Researcher: An aspartate sits between a leucine and a glycine, in a loop of this Roadblock/LC7 domain-containing protein from Myxococcota. What suits a nanobody to that surface?

The target is: MFAETLKKVVDNVDGGIAAVIMGLDGIPVETYVRQQDRVDINTVAMEFSFILTQVRKAGDSLAVGNLEELVVKAQRLLLICRMISPQYFIAIAITSEGNFGKARFLARLATPSLVANL

The starting nanobody, numbered sequentially along its chain, is: QVQLVETGGGLVQAGGSLRLSCAASGSISSIKIMGWFRQAPGKEREFVATISFTGGRTYYADSVKGRFTISRDNGKNMVYLQMHSLKPEDTAIYYCAAGEYYRFILGRGYDYWGQGTQVTVSS

This is the structural model for those sequences.
Amino acid sequence: MFAETLKKVVDNVDGGIAAVIMGLDGIPVETYVRQQDRVDINTVAMEFSFILTQVRKAGDSLAVGNLEELVVKAQRLLLICRMISPQYFIAIAITSEGNFGKARFLARLATPSLVANL
Amino acid sequence: QVQLVETGGGLVQAGGSLRLSCAASGSISSIKIMGWFRQAPGKEREFVATISFTGGRTYYADSVKGRFTISRDNGKNMVYLQMHSLKPEDTAIYYCAAGEYYRFILGRGYDYWGQGTQVTVSS
Repeated sequence: MFAETLKKVVDNVDGGIAAVIMGLDGIPVETYVRQQDRVDINTVAMEFSFILTQVRKAGDSLAVGNLEELVVKAQRLLLICRMISPQYFIAIAITSEGNFGKARFLARLATPSLVANL
Repeated sequence: QVQLVETGGGLVQAGGSLRLSCAASGSISSIKIMGWFRQAPGKEREFVATISFTGGRTYYADSVKGRFTISRDNGKNMVYLQMHSLKPEDTAIYYCAAGEYYRFILGRGYDYWGQGTQVTVSS
């Protein structure tokens, strides 16, 4: 279920590298890797699990609602982290030239089915 | 102010088993995650296993999957590493680590560390 969903998200995006469903505790639920030598998605997402908690705390102090998404655009990588529940997120890595908009859209569409199985 | 004490290290034959224990004391109510790392002579410290105190979720390095089990005793502030099918390459100083935040399995973000216990696996 999770693996099938991650595979669909990554494989249907130009430039898709890998994706993971992970708790804010930094422990992966499920990982899919399309491009094995481009990024260690588990390691990257583990680092960002803490950053997500800090962004959420900053957002809480501003009364702007719940954090939904964090995007990191670097020279060679785009990372999309999307909260799927209060305790879990999906992280998707794509190439810097990849279809960022489609990746965000597919992650959003996958959220209901991911939540149902968490 | 958290203090971690490892016990259970020792000399064991290849293929054997050993159980490490880590006792946490002090201001432990804020601890959210505990884990084990190891360092062989001349090598960098590497991740072995971790357990999250929220939900009891566990994660293992590939080199120990299926052979090592991390567990927690809720009532005693104890974390254990049960090691089976030990190999000479498992020889290392094993460190217990603990953190107040769910931030780093990689060893860079753990707030507290034990002194280590030696595990030696002879062939």

Modeller: Every structure and effect here comes from a computed prediction of the interface, with nothing measured. The starting design has no reliable pose.

Researcher: What does Y102N do in the binder's CDR3?

Modeller: It comes out ahead in the prediction and becomes the baseline. A pose emerges, with N102 resting against the target's D25 and G26 and hydrogen bonding to their backbone. A small polar side chain probably fits this loop better than a bulky ring.

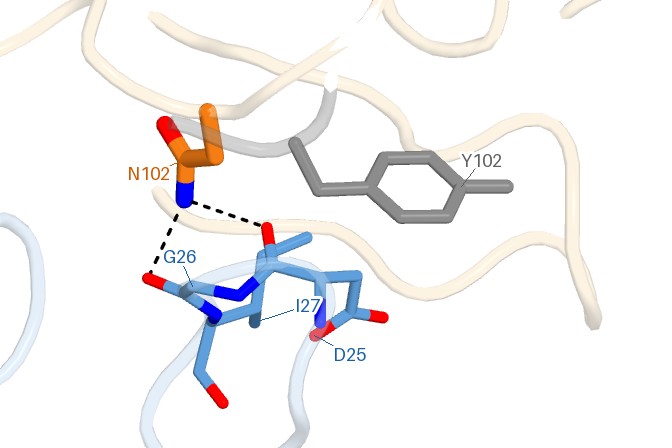
Y102N near target D25, G26 and I27, with the old binder superposed; old side chains are gray, new ones orange and target residues blue. Here and below, any dashes link polar atoms that lie close in one sampled model; the description keeps to bonds found in a majority of the models.

Researcher: And F104I+L106R, further along CDR3?

Modeller: The pair is predicted to improve binding greatly and is carried forward. F104 only grazed target G26, whereas I104 packs against M46, a natural hydrophobic partner. R106 gives up the leucine's contacts with target T43 and E47. Binder N102 now pairs backbone to backbone with D25 and reaches I27, and Y59 meets target N42, though some packing on D25 and M46 is lost elsewhere. Neither change can take sole credit.

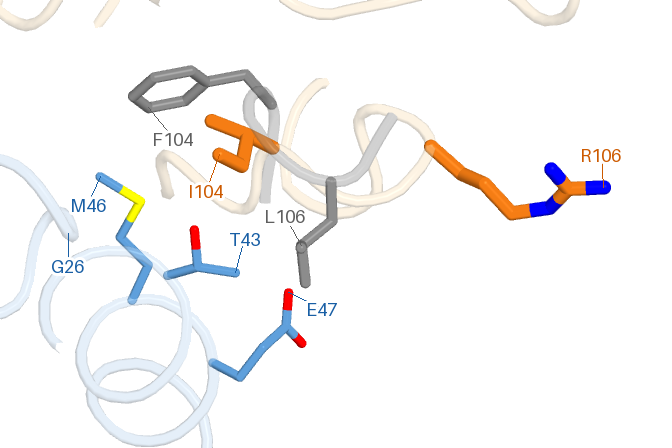
F104I+L106R with target G26, T43, M46 and E47.

Researcher: What about G56D in CDR2?

Modeller: It comes out behind, so the baseline stays. Neither residue touches the target steadily, so any effect is probably indirect. Binder S52 loses its hydrogen bond to target D25, and N102 its packing on I27.

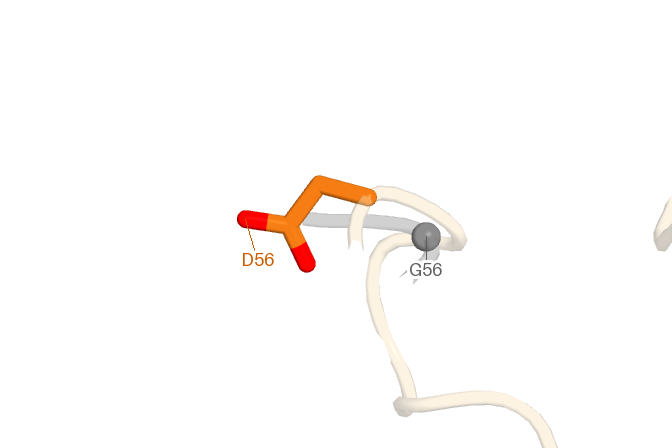
G56D, with no target residue close enough to draw.

Researcher: How does Y59H fare, also in CDR2?

Modeller: It is predicted to impair binding severely. Y59 lies against target P28, N42 and M46, and with histidine the pose becomes uncertain. The smaller, more polar ring may cover that patch poorly.

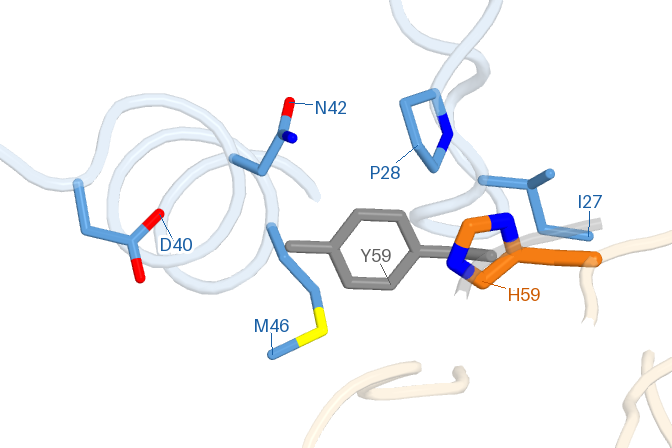
Y59H near target P28, N42 and M46.

Researcher: What happens with S52E+I104A?

Modeller: That design falls far behind, with no dependable pose. S52 hydrogen bonds to target D25, which could repel a glutamate, while alanine offers M46 less surface than I104 does. Either could be responsible.

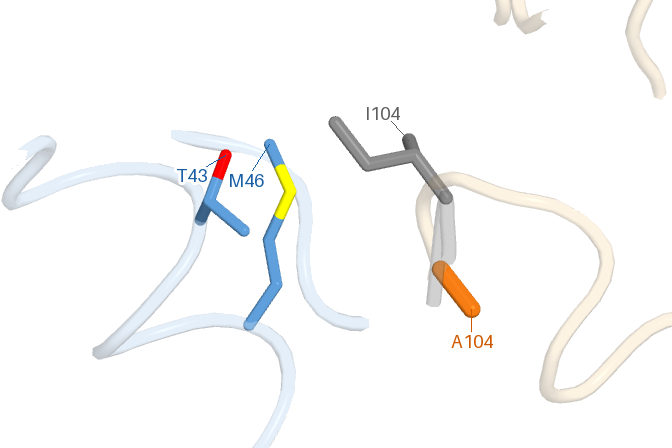
I104A on the earlier pose, near target T43 and M46.

Researcher: And N102Y+I104F?

Modeller: The prediction puts it far behind, and the pose is no longer trustworthy. Both original rings return, replacing N102 at the target's D25–I27 loop and I104 at M46. This fits a preference for compact residues there.

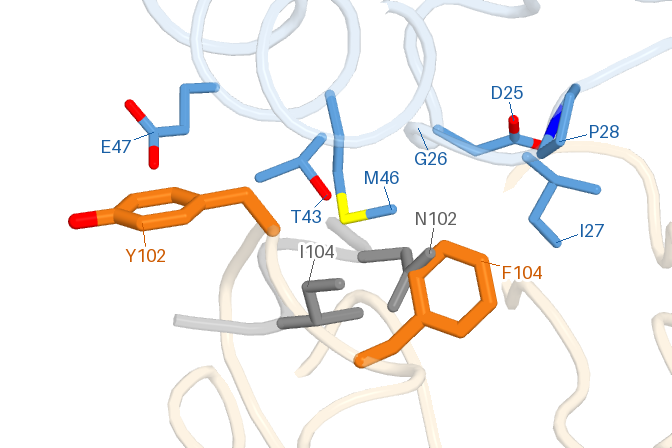
N102Y+I104F with target D25, G26, I27 and M46.

Researcher: What does I33L+Y101F do?

Modeller: Predicted binding suffers badly, and no clear pose remains. I33 in CDR1 sits against target D25 and I27, and Y101 in CDR3 against F50 and T53. Moving a branch point and removing a hydroxyl are subtle changes, so at least one position seems shape-sensitive or dependent on polarity.

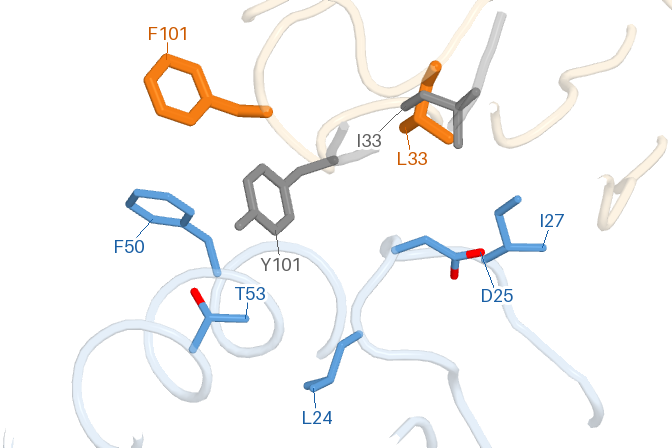
I33L+Y101F with target D25, I27, F50 and T53.

Researcher: How about R57E+I104T?

Modeller: It comes out far behind, without a settled pose. R57 in CDR2 forms a salt bridge with target D25, hydrogen bonds to the I27 backbone and packs against I27 and Y88. Glutamate reverses that charge, while threonine puts a polar group beside M46. Both plausibly hurt.

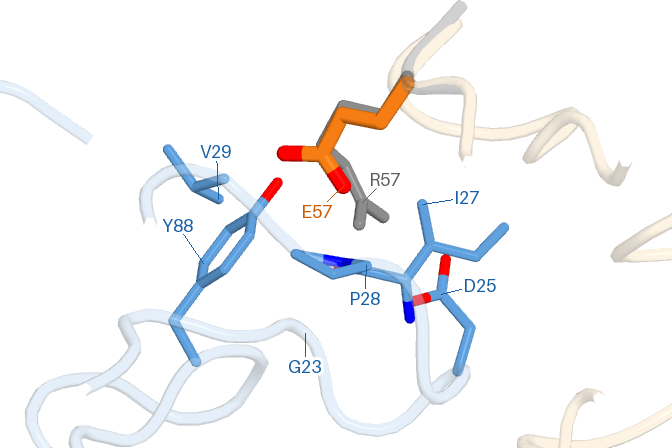
R57E on the earlier pose, near target D25, I27 and Y88.

Researcher: And I33V+G56D?

Modeller: This is predicted to improve binding and becomes the baseline. V33 keeps the contacts with target D25 and I27, D56 makes no steady contact, and binder S52 again loses its hydrogen bond. Since G56D alone came out behind, valine probably supplies the gain, alone or together with the aspartate. The contacts don't show why.

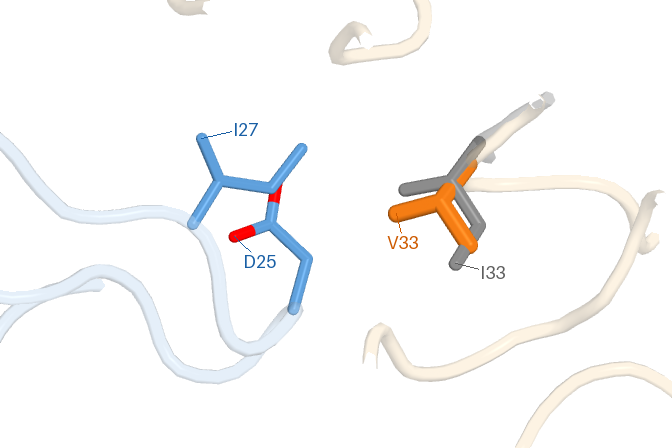
I33V beside target D25 and I27.

Researcher: What comes of T50G+Y59R in CDR2?

Modeller: The design drops far behind, and its pose is unreliable. Glycine removes the side chain that binder T50 rests on target I27. Arginine replaces the ring covering P28, N42 and M46 with a flexible, charged chain. Either may cost packing.

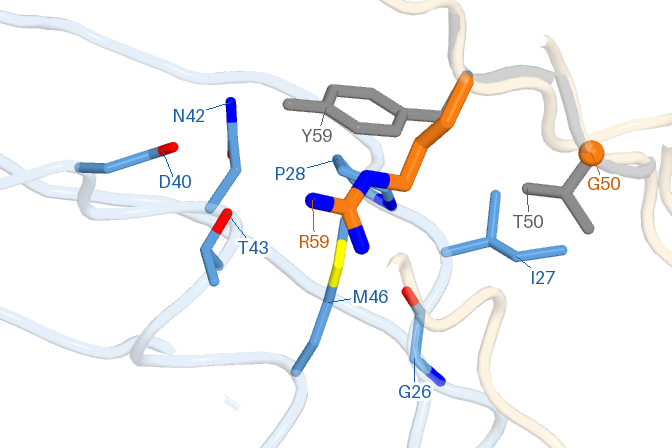
T50G+Y59R on the earlier pose, near target I27, P28, N42 and M46.

Researcher: And Y101L+N102T?

Modeller: A large loss in binding is predicted, with no convincing pose. In this baseline, Y101 hydrogen bonds to target T53 as well as packing on it and F50. Leucine has neither ring nor hydroxyl, and threonine may not reproduce N102's bond to the G26 backbone.

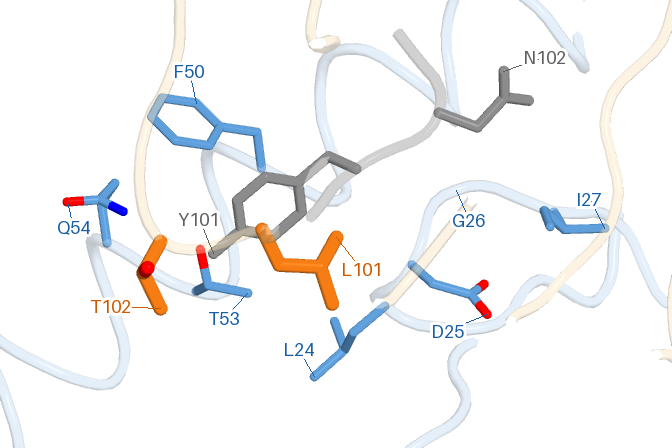
Y101L+N102T on the earlier pose, near target D25, G26, F50 and T53.

Researcher: What about R57D+T58V?

Modeller: It lands far behind and lacks a firm pose. Aspartate would face target D25 with a like charge in place of the salt bridge. T58 only brushes I27, but its change cannot be ruled out as a cause.

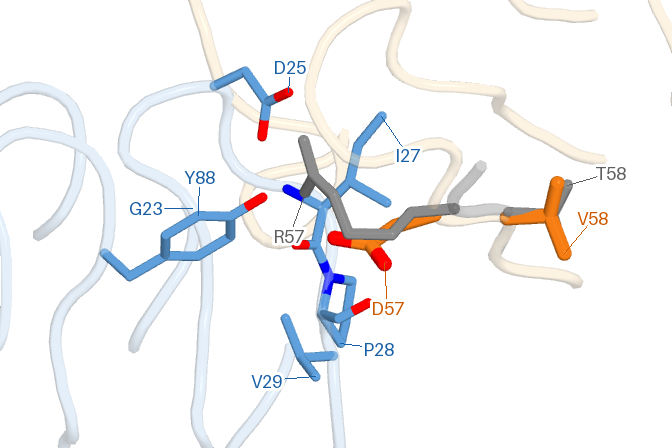
R57D+T58V on the earlier pose, near target D25, I27 and Y88.

Researcher: How does S52Y+R103S turn out?

Modeller: The pair is predicted to impair binding heavily, leaving the pose in doubt. S52 now just skims target D25 and I27, where tyrosine might crowd the loop. R103 in CDR3 forms a salt bridge with target E47 and packs against it and F50, which serine is probably too short to do.

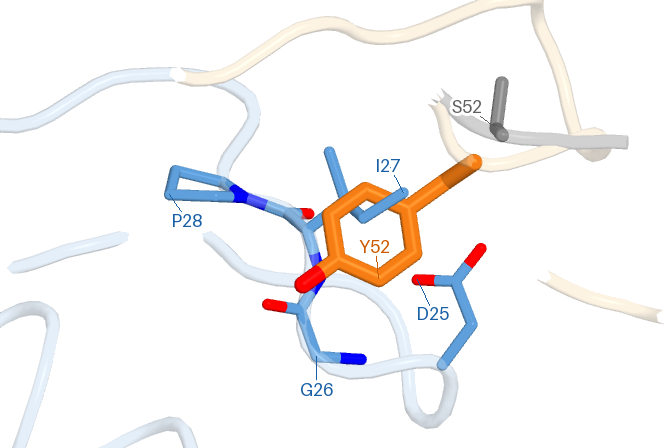
S52Y on the earlier pose, near target D25, G26 and I27.

Researcher: And T58L alone?

Modeller: It comes out far behind. Threonine and leucine both make only glancing contact with target I27, so the contacts leave this unexplained.

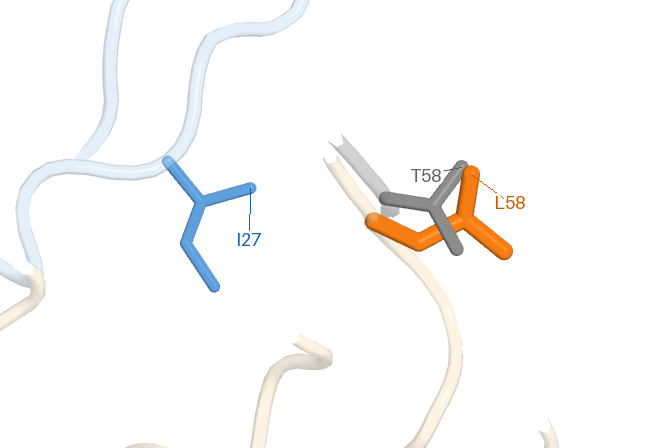
T58L near target I27.

Researcher: What does T50Y+R57G do?

Modeller: Predicted binding is much weaker, with no assured pose. Glycine removes the arginine's reach to target D25, I27 and Y88, and tyrosine may be too large for binder T50's place against I27.

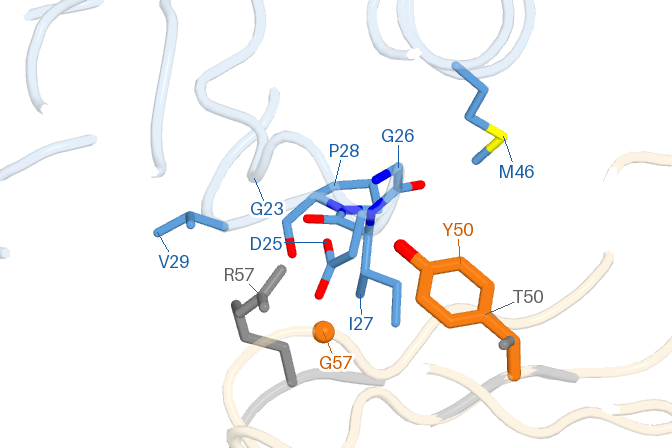
T50Y+R57G on the earlier pose, near target D25, I27 and P28.

Researcher: And R57Y+R103M?

Modeller: This design trails by a wide margin, its pose unresolved. Both replacements offer packing surface, but neither carries the positive charge that pairs with target D25 or E47. That suggests bulk alone is insufficient in at least one place.

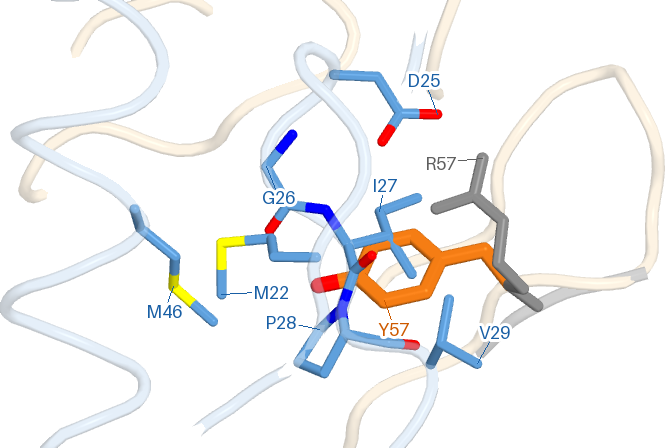
R57Y on the earlier pose, near target D25, I27 and P28.

Researcher: What about R103P?

Modeller: It is predicted to impair binding sharply. Proline makes no lasting target contact, so the E47 salt bridge and F50 packing disappear. It may also constrain the CDR3 backbone.

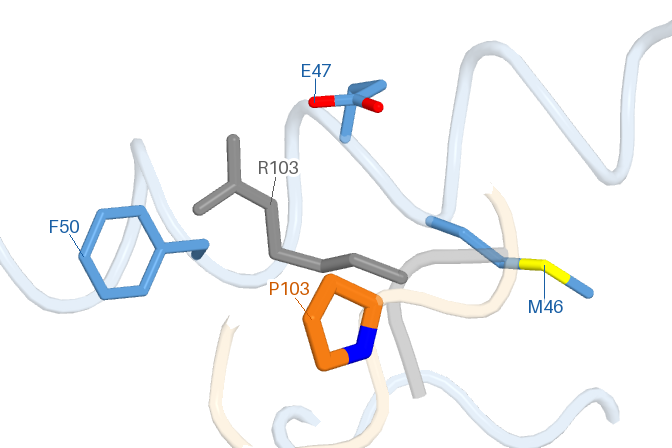
R103P near target M46, E47 and F50.

Researcher: And R103K?

Modeller: Lysine comes out far behind, with no credible pose, despite keeping the charge. Arginine's longer reach and flat guanidinium group may be needed to engage target E47 and F50 together.

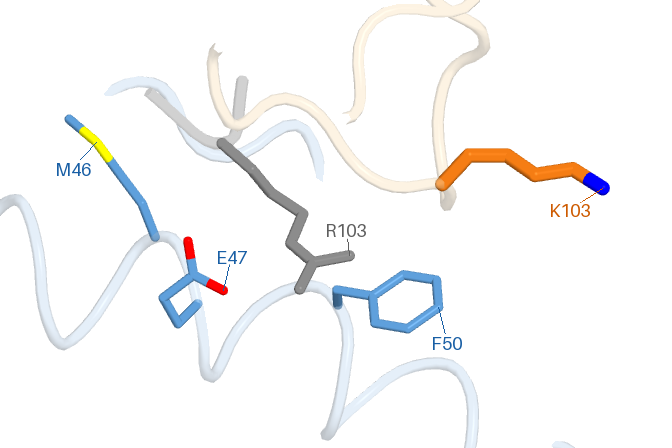
R103K on the earlier pose, near target M46, E47 and F50.

Researcher: Which design is best overall?

Modeller: The one carrying I33V+G56D+Y102N+F104I+L106R, which comes out far ahead of the start and has a confident predicted interface.

Its sequence is: QVQLVETGGGLVQAGGSLRLSCAASGSISSIKVMGWFRQAPGKEREFVATISFTGDRTYYADSVKGRFTISRDNGKNMVYLQMHSLKPEDTAIYYCAAGEYNRIIRGRGYDYWGQGTQVTVSS

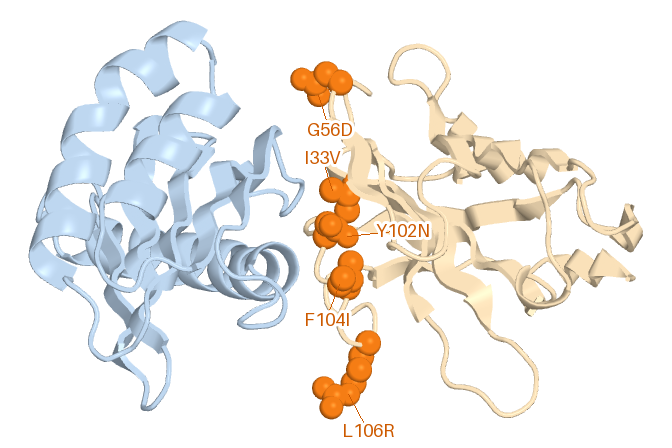
The final complex, with the target pale blue, the binder pale orange and side chains that differ from the start as orange spheres.

Researcher: So what does this target want from a binder?

Modeller: The predictions favor arginines facing its acidic residues: R57 at D25 and R103 at E47. Against the target's loop, they favor compact side chains, with N102 bonding to the backbone and V33 and T50 resting on I27. Tyrosines suit the broader patches, Y59 over target P28, N42 and M46, and Y101 over F50 and T53. Binder I104 covers M46, while I105 meets T43 and E47.

They disfavor histidine at binder position 59, leucine at 58, tyrosine at 102 and even lysine at 103. Acidic residues facing target D25, and small or polar replacements for binder I104, also look unfavorable, though that evidence comes only from paired changes.